User: The target is a DUF600 domain-containing protein from Pseudomonadota: MEQLQQTIAQGVHDELPDTGWIHATYSFQAITRFFSETGHYLRSDGKTVSFVVEDEVSDAFRELRPKMAAIHENGHAWYTATLTLSPDGNFRFDFIYDELPAFEIIPSPDKWADEFRTYPRPELQDRIPAQPKD

The starting design is a 70-residue minibinder: NEPILSKKEIKEALKEAAKKHGFHLSERLYDALVEHFIKVGKGTASSISENFRVELSRFLNQNDGFTVKQ

Modelled complex:
């Protein structure tokens, strides 16, 4: 668990410039068979820059989710993991368990069904974001 | 009639379309998308540009093991 978080933090840090930034976030949105990611850092001049990590880092996020669910009191899996990183190397993870991710590319109904079969959350199943018409 | 692109040209067109939509896709995903666009008969420049988002969505929902990065 701690090594996965270290791998993620290192991989995010590796994408950032050496100097000239004050804050970075990296968010990983997940259900069992569908994932998305976004990363941004704030430059010292106030501009926000988008970035992404290497596949090895994405794989670490994907491995972290079921491992955290296995030790969760109710067996829940998080839907969003957010890393916050500062230039001094300090980092923090925040996890959202009670809000379904709003994917830009919409998962099909079978992806949502598989998620709730794997991690039952009856209180969330009526909150699946709307599907665009075909 | 618009020419059918080579696999290399399809991949380049996919990278241009992804950039336009703000997506960062892995090389593995681009290679899979090249094969997908050929399979569905959308191997021309305009067909790739016009159908990128719809076919990306179809591909991602038909397959596992890919992550959308933005």
């Amino acid at each position: 668990m701690e090594q996965l978080q270290q791998t993620i933090a290192q991989g995010v840090h590796d994408e950032l410039p050496d100097t000239g930034w004050i804050h970075a976030t990296y968010s990983f949105q997940a259900i069992t068979r569908f994932f998305s990611e976004t990363g941004h850092y704030l430059r010292s001049d106030g501009k926000t820059v988008s970035f992404v990590v290497e596949d090895e880092v994405s794989d670490a996020f994907r491995e972290l989710r079921p491992k955290m669910a296995a030790i969760h009191e109710n067996g829940h899996a998080w839907y969003t993991a957010t890393l916050t990183l500062s230039p001094d190397g300090n980092f923090r993870f925040d996890f959202i368990y009670d809000e379904l991710p709003a994917f830009e590319i919409i998962p099909s109904p079978d992806k949502w069904a598989d998620e709730f079969r794997t991690y039952p959350r009856p209180e969330l199943q009526d909150r699946i974001p709307a599907q665009p018409k075909d | 009639n618009e020419p059918i692109l080579s696999k290399k040209e399809i991949k380049e067109a996919l990278k241009e379309a992804a950039k336009k939509h703000g997506f960062h896709l892995s090389e593995r995903l681009y290679d899979a998308l090249v094969e997908h666009f050929i399979k569905v008969g959308k191997g021309t420049a305009s067909s790739i540009s016009e159908n990128f988002r719809v076919e990306l969505s179809r591909f991602l929902n038909q397959n596992d093991g890919f992550t959308v990065k933005q």

Where do they meet?

Reply: The binder's tail runs along the target strand F35 to E37 and reaches target V52, D55 and S58. Its third helix lies against the target loop E104 to S108. All structures and outcomes here are computed predictions, not assay measurements.

User: Compare each candidate with the parent, the best design so far. Binder D31, in helix 2, has no steady target contact. Does D31E make the association less stable?

Reply: No, predicted stability is about the same. E31 keeps the charge and also stays off the target. The parent stands.

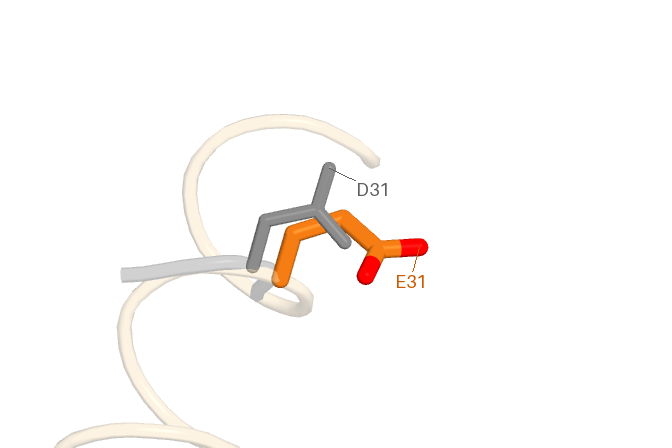
Binder replacement D31E, old side chain gray and new orange, with no target residue (blue in close-ups) near enough to draw. Dashes in these pictures mark polar contacts in a single prediction; some don't hold up in repeat predictions, and the text doesn't count them.

User: Binder loop residue F23 rests against target E104 and I105. Claim: F23R binds better than the parent. Agree or disagree?

Reply: Disagree; it is predicted to bind worse and is dropped. R23 still touches I105 and forms a salt bridge with E104, but binder R53 loses its hold on that glutamate. Competition between the arginines may outweigh new contacts from binder S26 and R28.

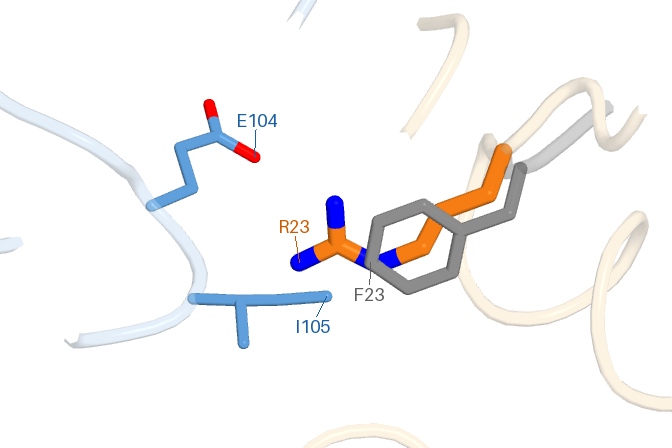
F23R beside target E104 and I105.

User: Binder K8, in helix 1, makes no lasting target contact. Say we introduce K8E. Gain, loss, or no real change?

Reply: A predicted gain, making this the parent. E8 also stays off the target, while binder Q70 now leans on target E104. The contacts do not clearly explain the gain.

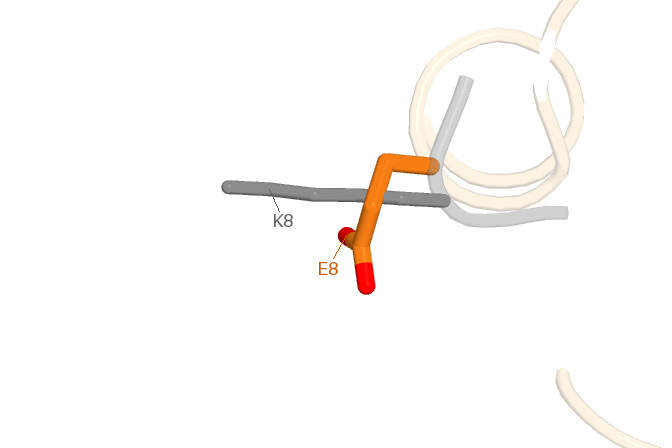
K8E, with no target residue close enough to draw.

User: Binder N61, in helix 3, touches target P107 and S108 and hydrogen-bonds to the I106 and S108 backbone and the S108 side chain. What is the expected outcome of N61D?

Reply: Likely severely impaired, so the parent stays. No reliable bound arrangement emerges. Aspartate is similar in size but charged, and lacks the amide's hydrogen-bond donor, which this target loop probably needs.

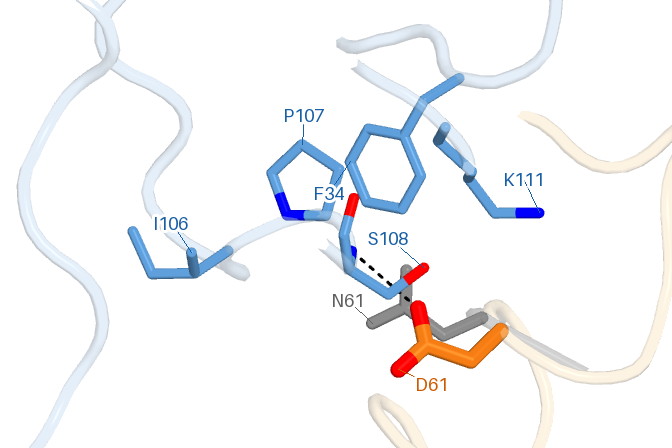
N61D with target F34, I106, P107, S108 and K111.

User: Binder L60, in helix 3, sits against target F34. Briefly: L60K and binding?

Reply: It impairs predicted binding, so L60 stays. K60 still touches F34 and hydrogen-bonds to the target F35 backbone, but binder N63 and D64 lose their links to target K111. A charge probably suits this hydrophobic spot poorly.

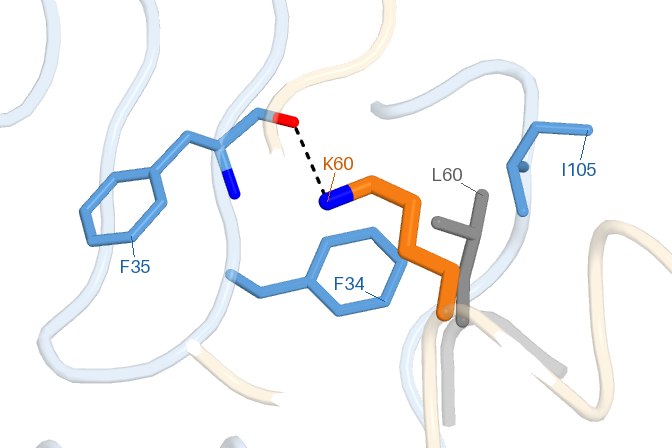
L60K beside target F34, F35 and I105.

User: In the tail, binder V68 pairs its backbone with target F35 and E37 and touches I105. Does V68I weaken binding?

Reply: No, predicted binding looks unaffected, and the parent stands. I68 keeps those contacts, and backbone pairing is probably indifferent to one extra side-chain carbon.

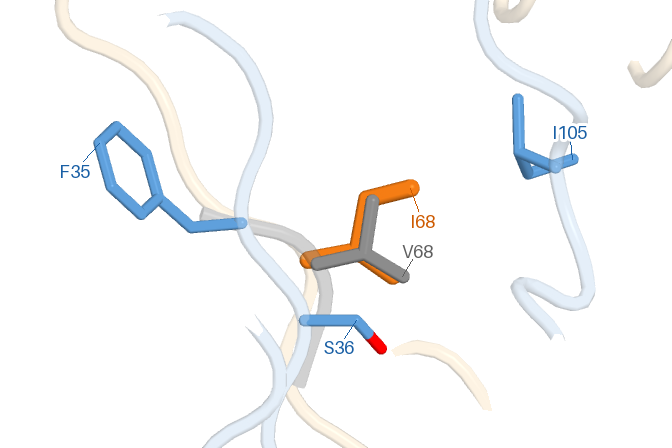
V68I with target F35, S36 and I105.

User: Back to binder N61, which hydrogen-bonds to target I106 and S108. Does N61M make the association less stable?

Reply: Yes, the modelled association is far less stable, and N61 stays. The binder cannot be placed with confidence. Methionine is neutral, so charge alone cannot explain both results here; losing the amide's hydrogen bonds could.

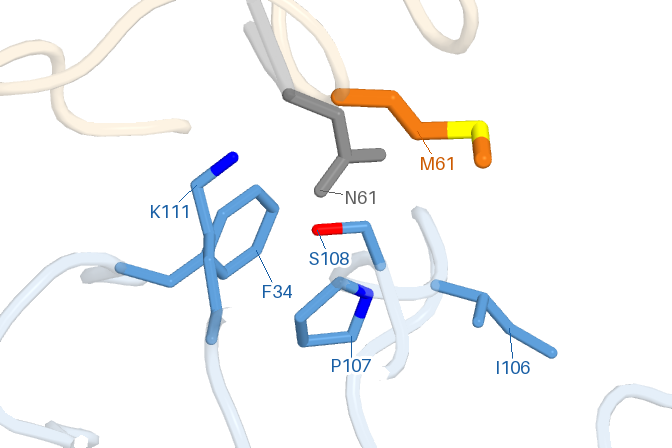
N61M among target F34, I106, P107, S108 and K111.

User: Binder R53, in helix 3, touches target E104 and I105, with a salt bridge to E104 and a hydrogen bond to its backbone. Claim: R53K binds better. Agree or disagree?

Reply: Disagree; it is predicted to be about equal and is not kept. K53 retains the packing and salt bridge, and the lost hydrogen bond seems to matter little.

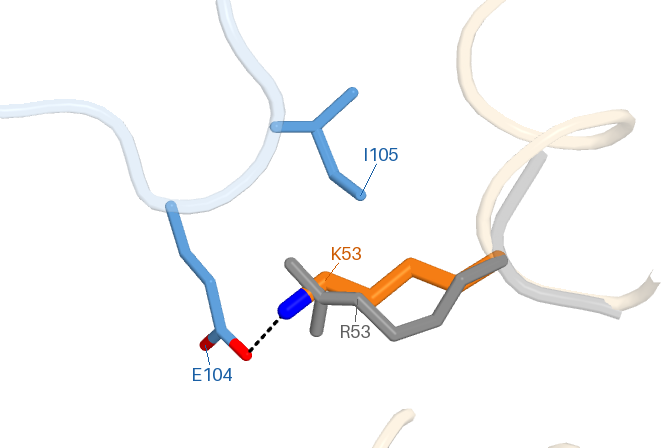
R53K beside target E104 and I105.

User: Binder K69, in the tail, lies against target E37 and V52, hydrogen-bonds to S58 and the V53 backbone, and forms a salt bridge with D55. With K69Y, gain, loss, or no real change?

Reply: A predicted loss, so K69 stays. Y69 keeps the packing and the S58 bond but loses the V53 and D55 links. This acidic patch probably prefers a positive charge.

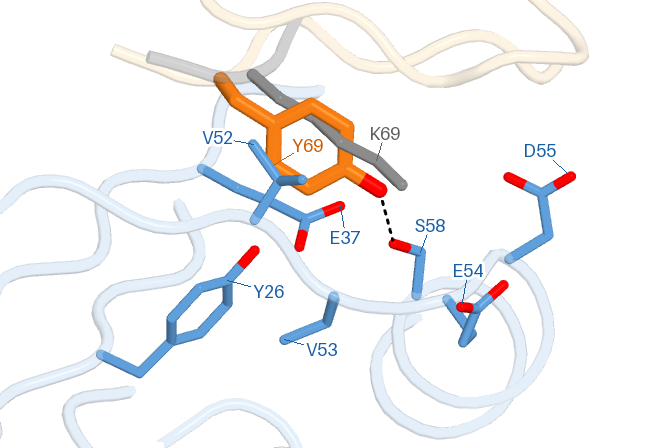
K69Y with target E37, V52, V53, D55 and S58.

User: Binder T67, also in the tail, rests on target F35, S36 and E37. Report the expected outcome of T67Q.

Reply: Likely comparable to the parent, which stands. Q67 hydrogen-bonds to target E37 and R62, but binder N63 and V68 lose backbone bonds to target K111 and F35, respectively. The changes may cancel.

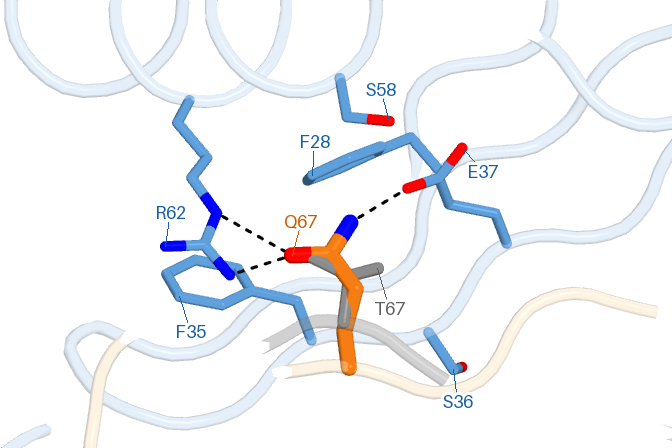
T67Q with target F35, S36, E37 and R62.

User: Again binder T67, lying along target F35 to E37. Briefly: T67Y and binding?

Reply: It greatly improves predicted binding and joins K8E in the parent. Y67 nestles against target F28, F35, D55, S58 and D59, hydrogen-bonding to R62 and to both the backbone and side chain of D59. The ring likely fills a partly aromatic pocket that threonine cannot span, while the hydroxyl reaches its polar rim.

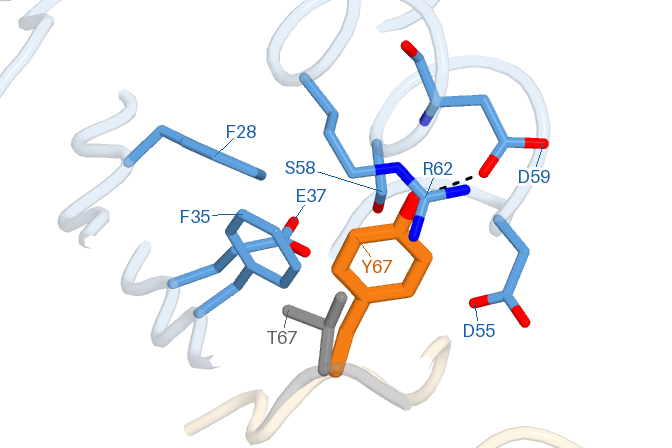
T67Y with target F28, F35, D55, S58, D59 and R62.

User: Binder V68 now touches target F34 and S36, still pairing with the F35 and E37 backbone. Does V68I weaken binding in this parent?

Reply: No, computed binding again looks unaffected, so V68 stays. I68 keeps those contacts and also reaches target I105, apparently to little benefit.

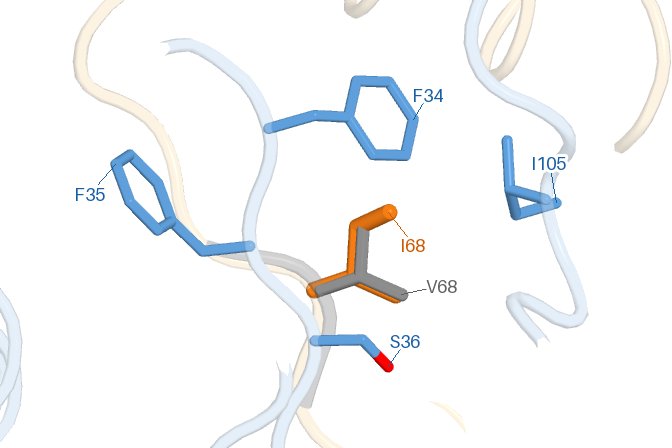
V68I beside target F34, F35, S36 and I105.

User: Binder K69 still engages target E37, V52, V53, D55 and S58. Does K69Q make the association less stable?

Reply: Yes, it is predicted to be far less stable, and the candidate is dropped. Q69 hydrogen-bonds to target Y26 and E37 but gives up V53, D55 and S58. Binder V68 also loses its bond to target F35, suggesting that the charged lysine helps seat the tail.

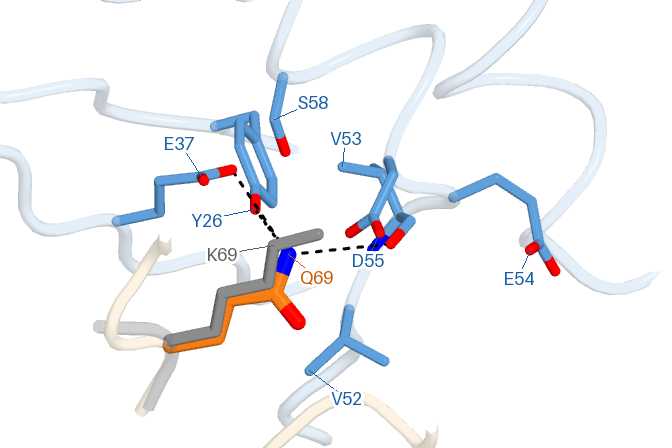
K69Q with target Y26, E37, V52, V53, D55 and S58.

User: Take the same binder lysine, salt-bridged to target D55. Claim: with binder Y67 present, K69Y binds better than the parent. Agree or disagree?

Reply: Disagree; predicted binding is far worse, so K69 stays. Y69 keeps hydrogen bonds to target V53 and S58 but has no salt bridge, and binder Y67 and V68 both lose contacts. Hydrogen bonds apparently cannot substitute for the charge.

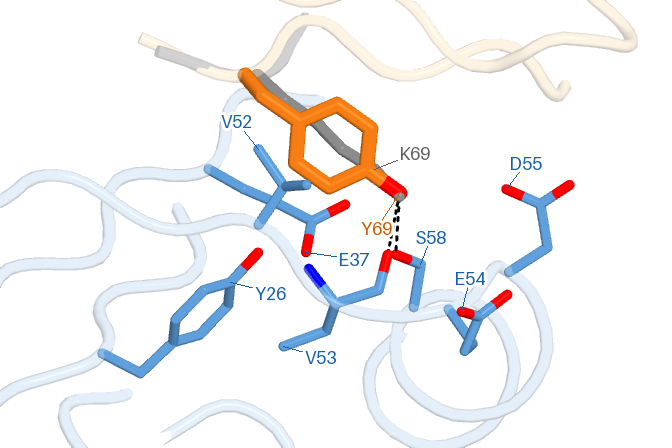
K69Y among target E37, V52, V53, D55 and S58.

User: Binder loop residue H24 touches target V52. Say we make the replacement H24K. Gain, loss, or no real change?

Reply: A predicted gain, carried into the parent. K24 lies against target S50 as well as V52, and the binder V68 backbone gains a hydrogen bond to target S36. A longer, flexible side chain may cover this surface better.

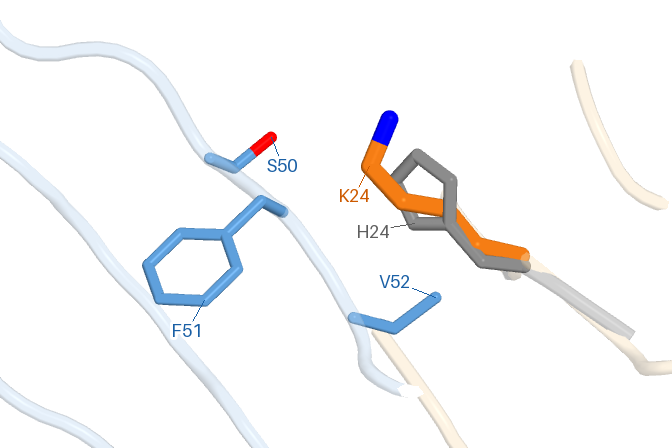
H24K beside target S50, F51 and V52.

User: Binder R53 still touches target I105 and forms its salt bridge with E104. Report the expected outcome of R53N.

Reply: Likely comparable, so the parent stands. Binder N53 has no steady target contact, while binder L60 picks up target I105. Either that compensates or the salt bridge contributes little.

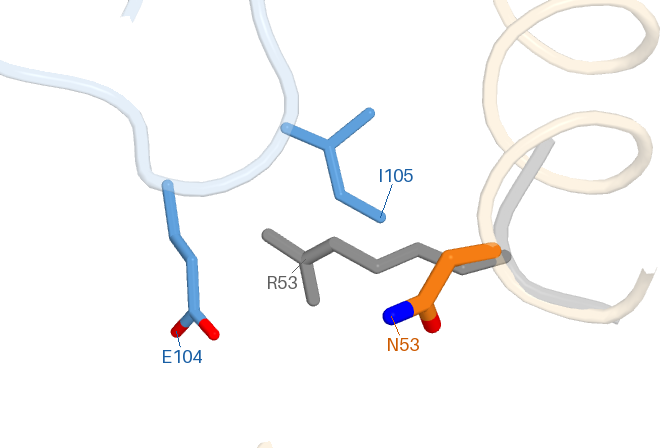
R53N with target E104 and I105.

User: Binder K24 rests on target S50 and V52. Briefly: K24M and binding?

Reply: No real effect is predicted, and K24 stays. M24 touches target S50, F51 and V52. A neutral chain doing about as well suggests that reach and packing matter more here than charge.

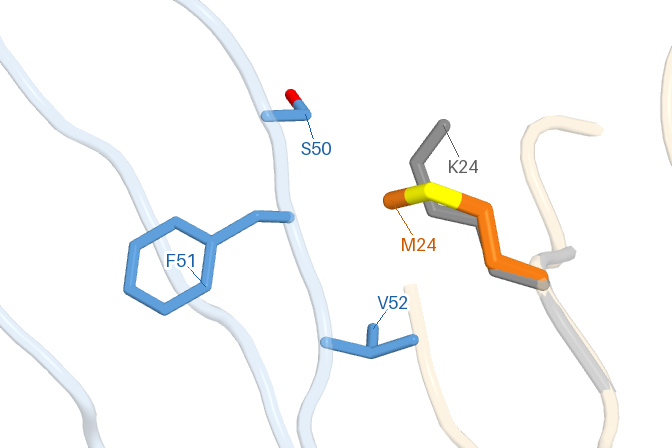
K24M beside target S50, F51 and V52.

User: Which design is best overall?

Reply: The one carrying K8E, H24K and T67Y, which has a confidently modelled interface and is predicted to bind far better than the start: NEPILSKEEIKEALKEAAKKHGFKLSERLYDALVEHFIKVGKGTASSISENFRVELSRFLNQNDGFYVKQ

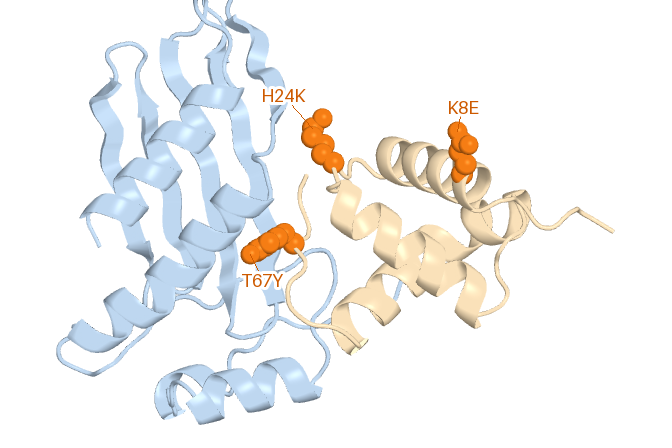
The final complex, target pale blue and binder pale orange, with side chains that differ from the start as orange spheres.

User: What does this target want from a binder?

Reply: The predictions favor a tail whose backbone, at binder V68 and Q70, pairs with the target strand F35 to E37. Two side chains appear to anchor it: tyrosine at 67, reaching target F28, F35, D59 and R62, and lysine at 69, facing target D55. On helix 3, they favor asparagine at 61 for hydrogen bonds to target I106 and S108, and hydrophobic leucine at 60 against target F34.

They also favor a long, flexible side chain at binder position 24 and, for unclear reasons, glutamate at 8. Binder positions 31, 53 and 68 tolerate the replacements tried. The changes to avoid, by these predictions, are losing the amide at 61 or the positive charge at 69, and placing lysine at 60 or arginine at 23.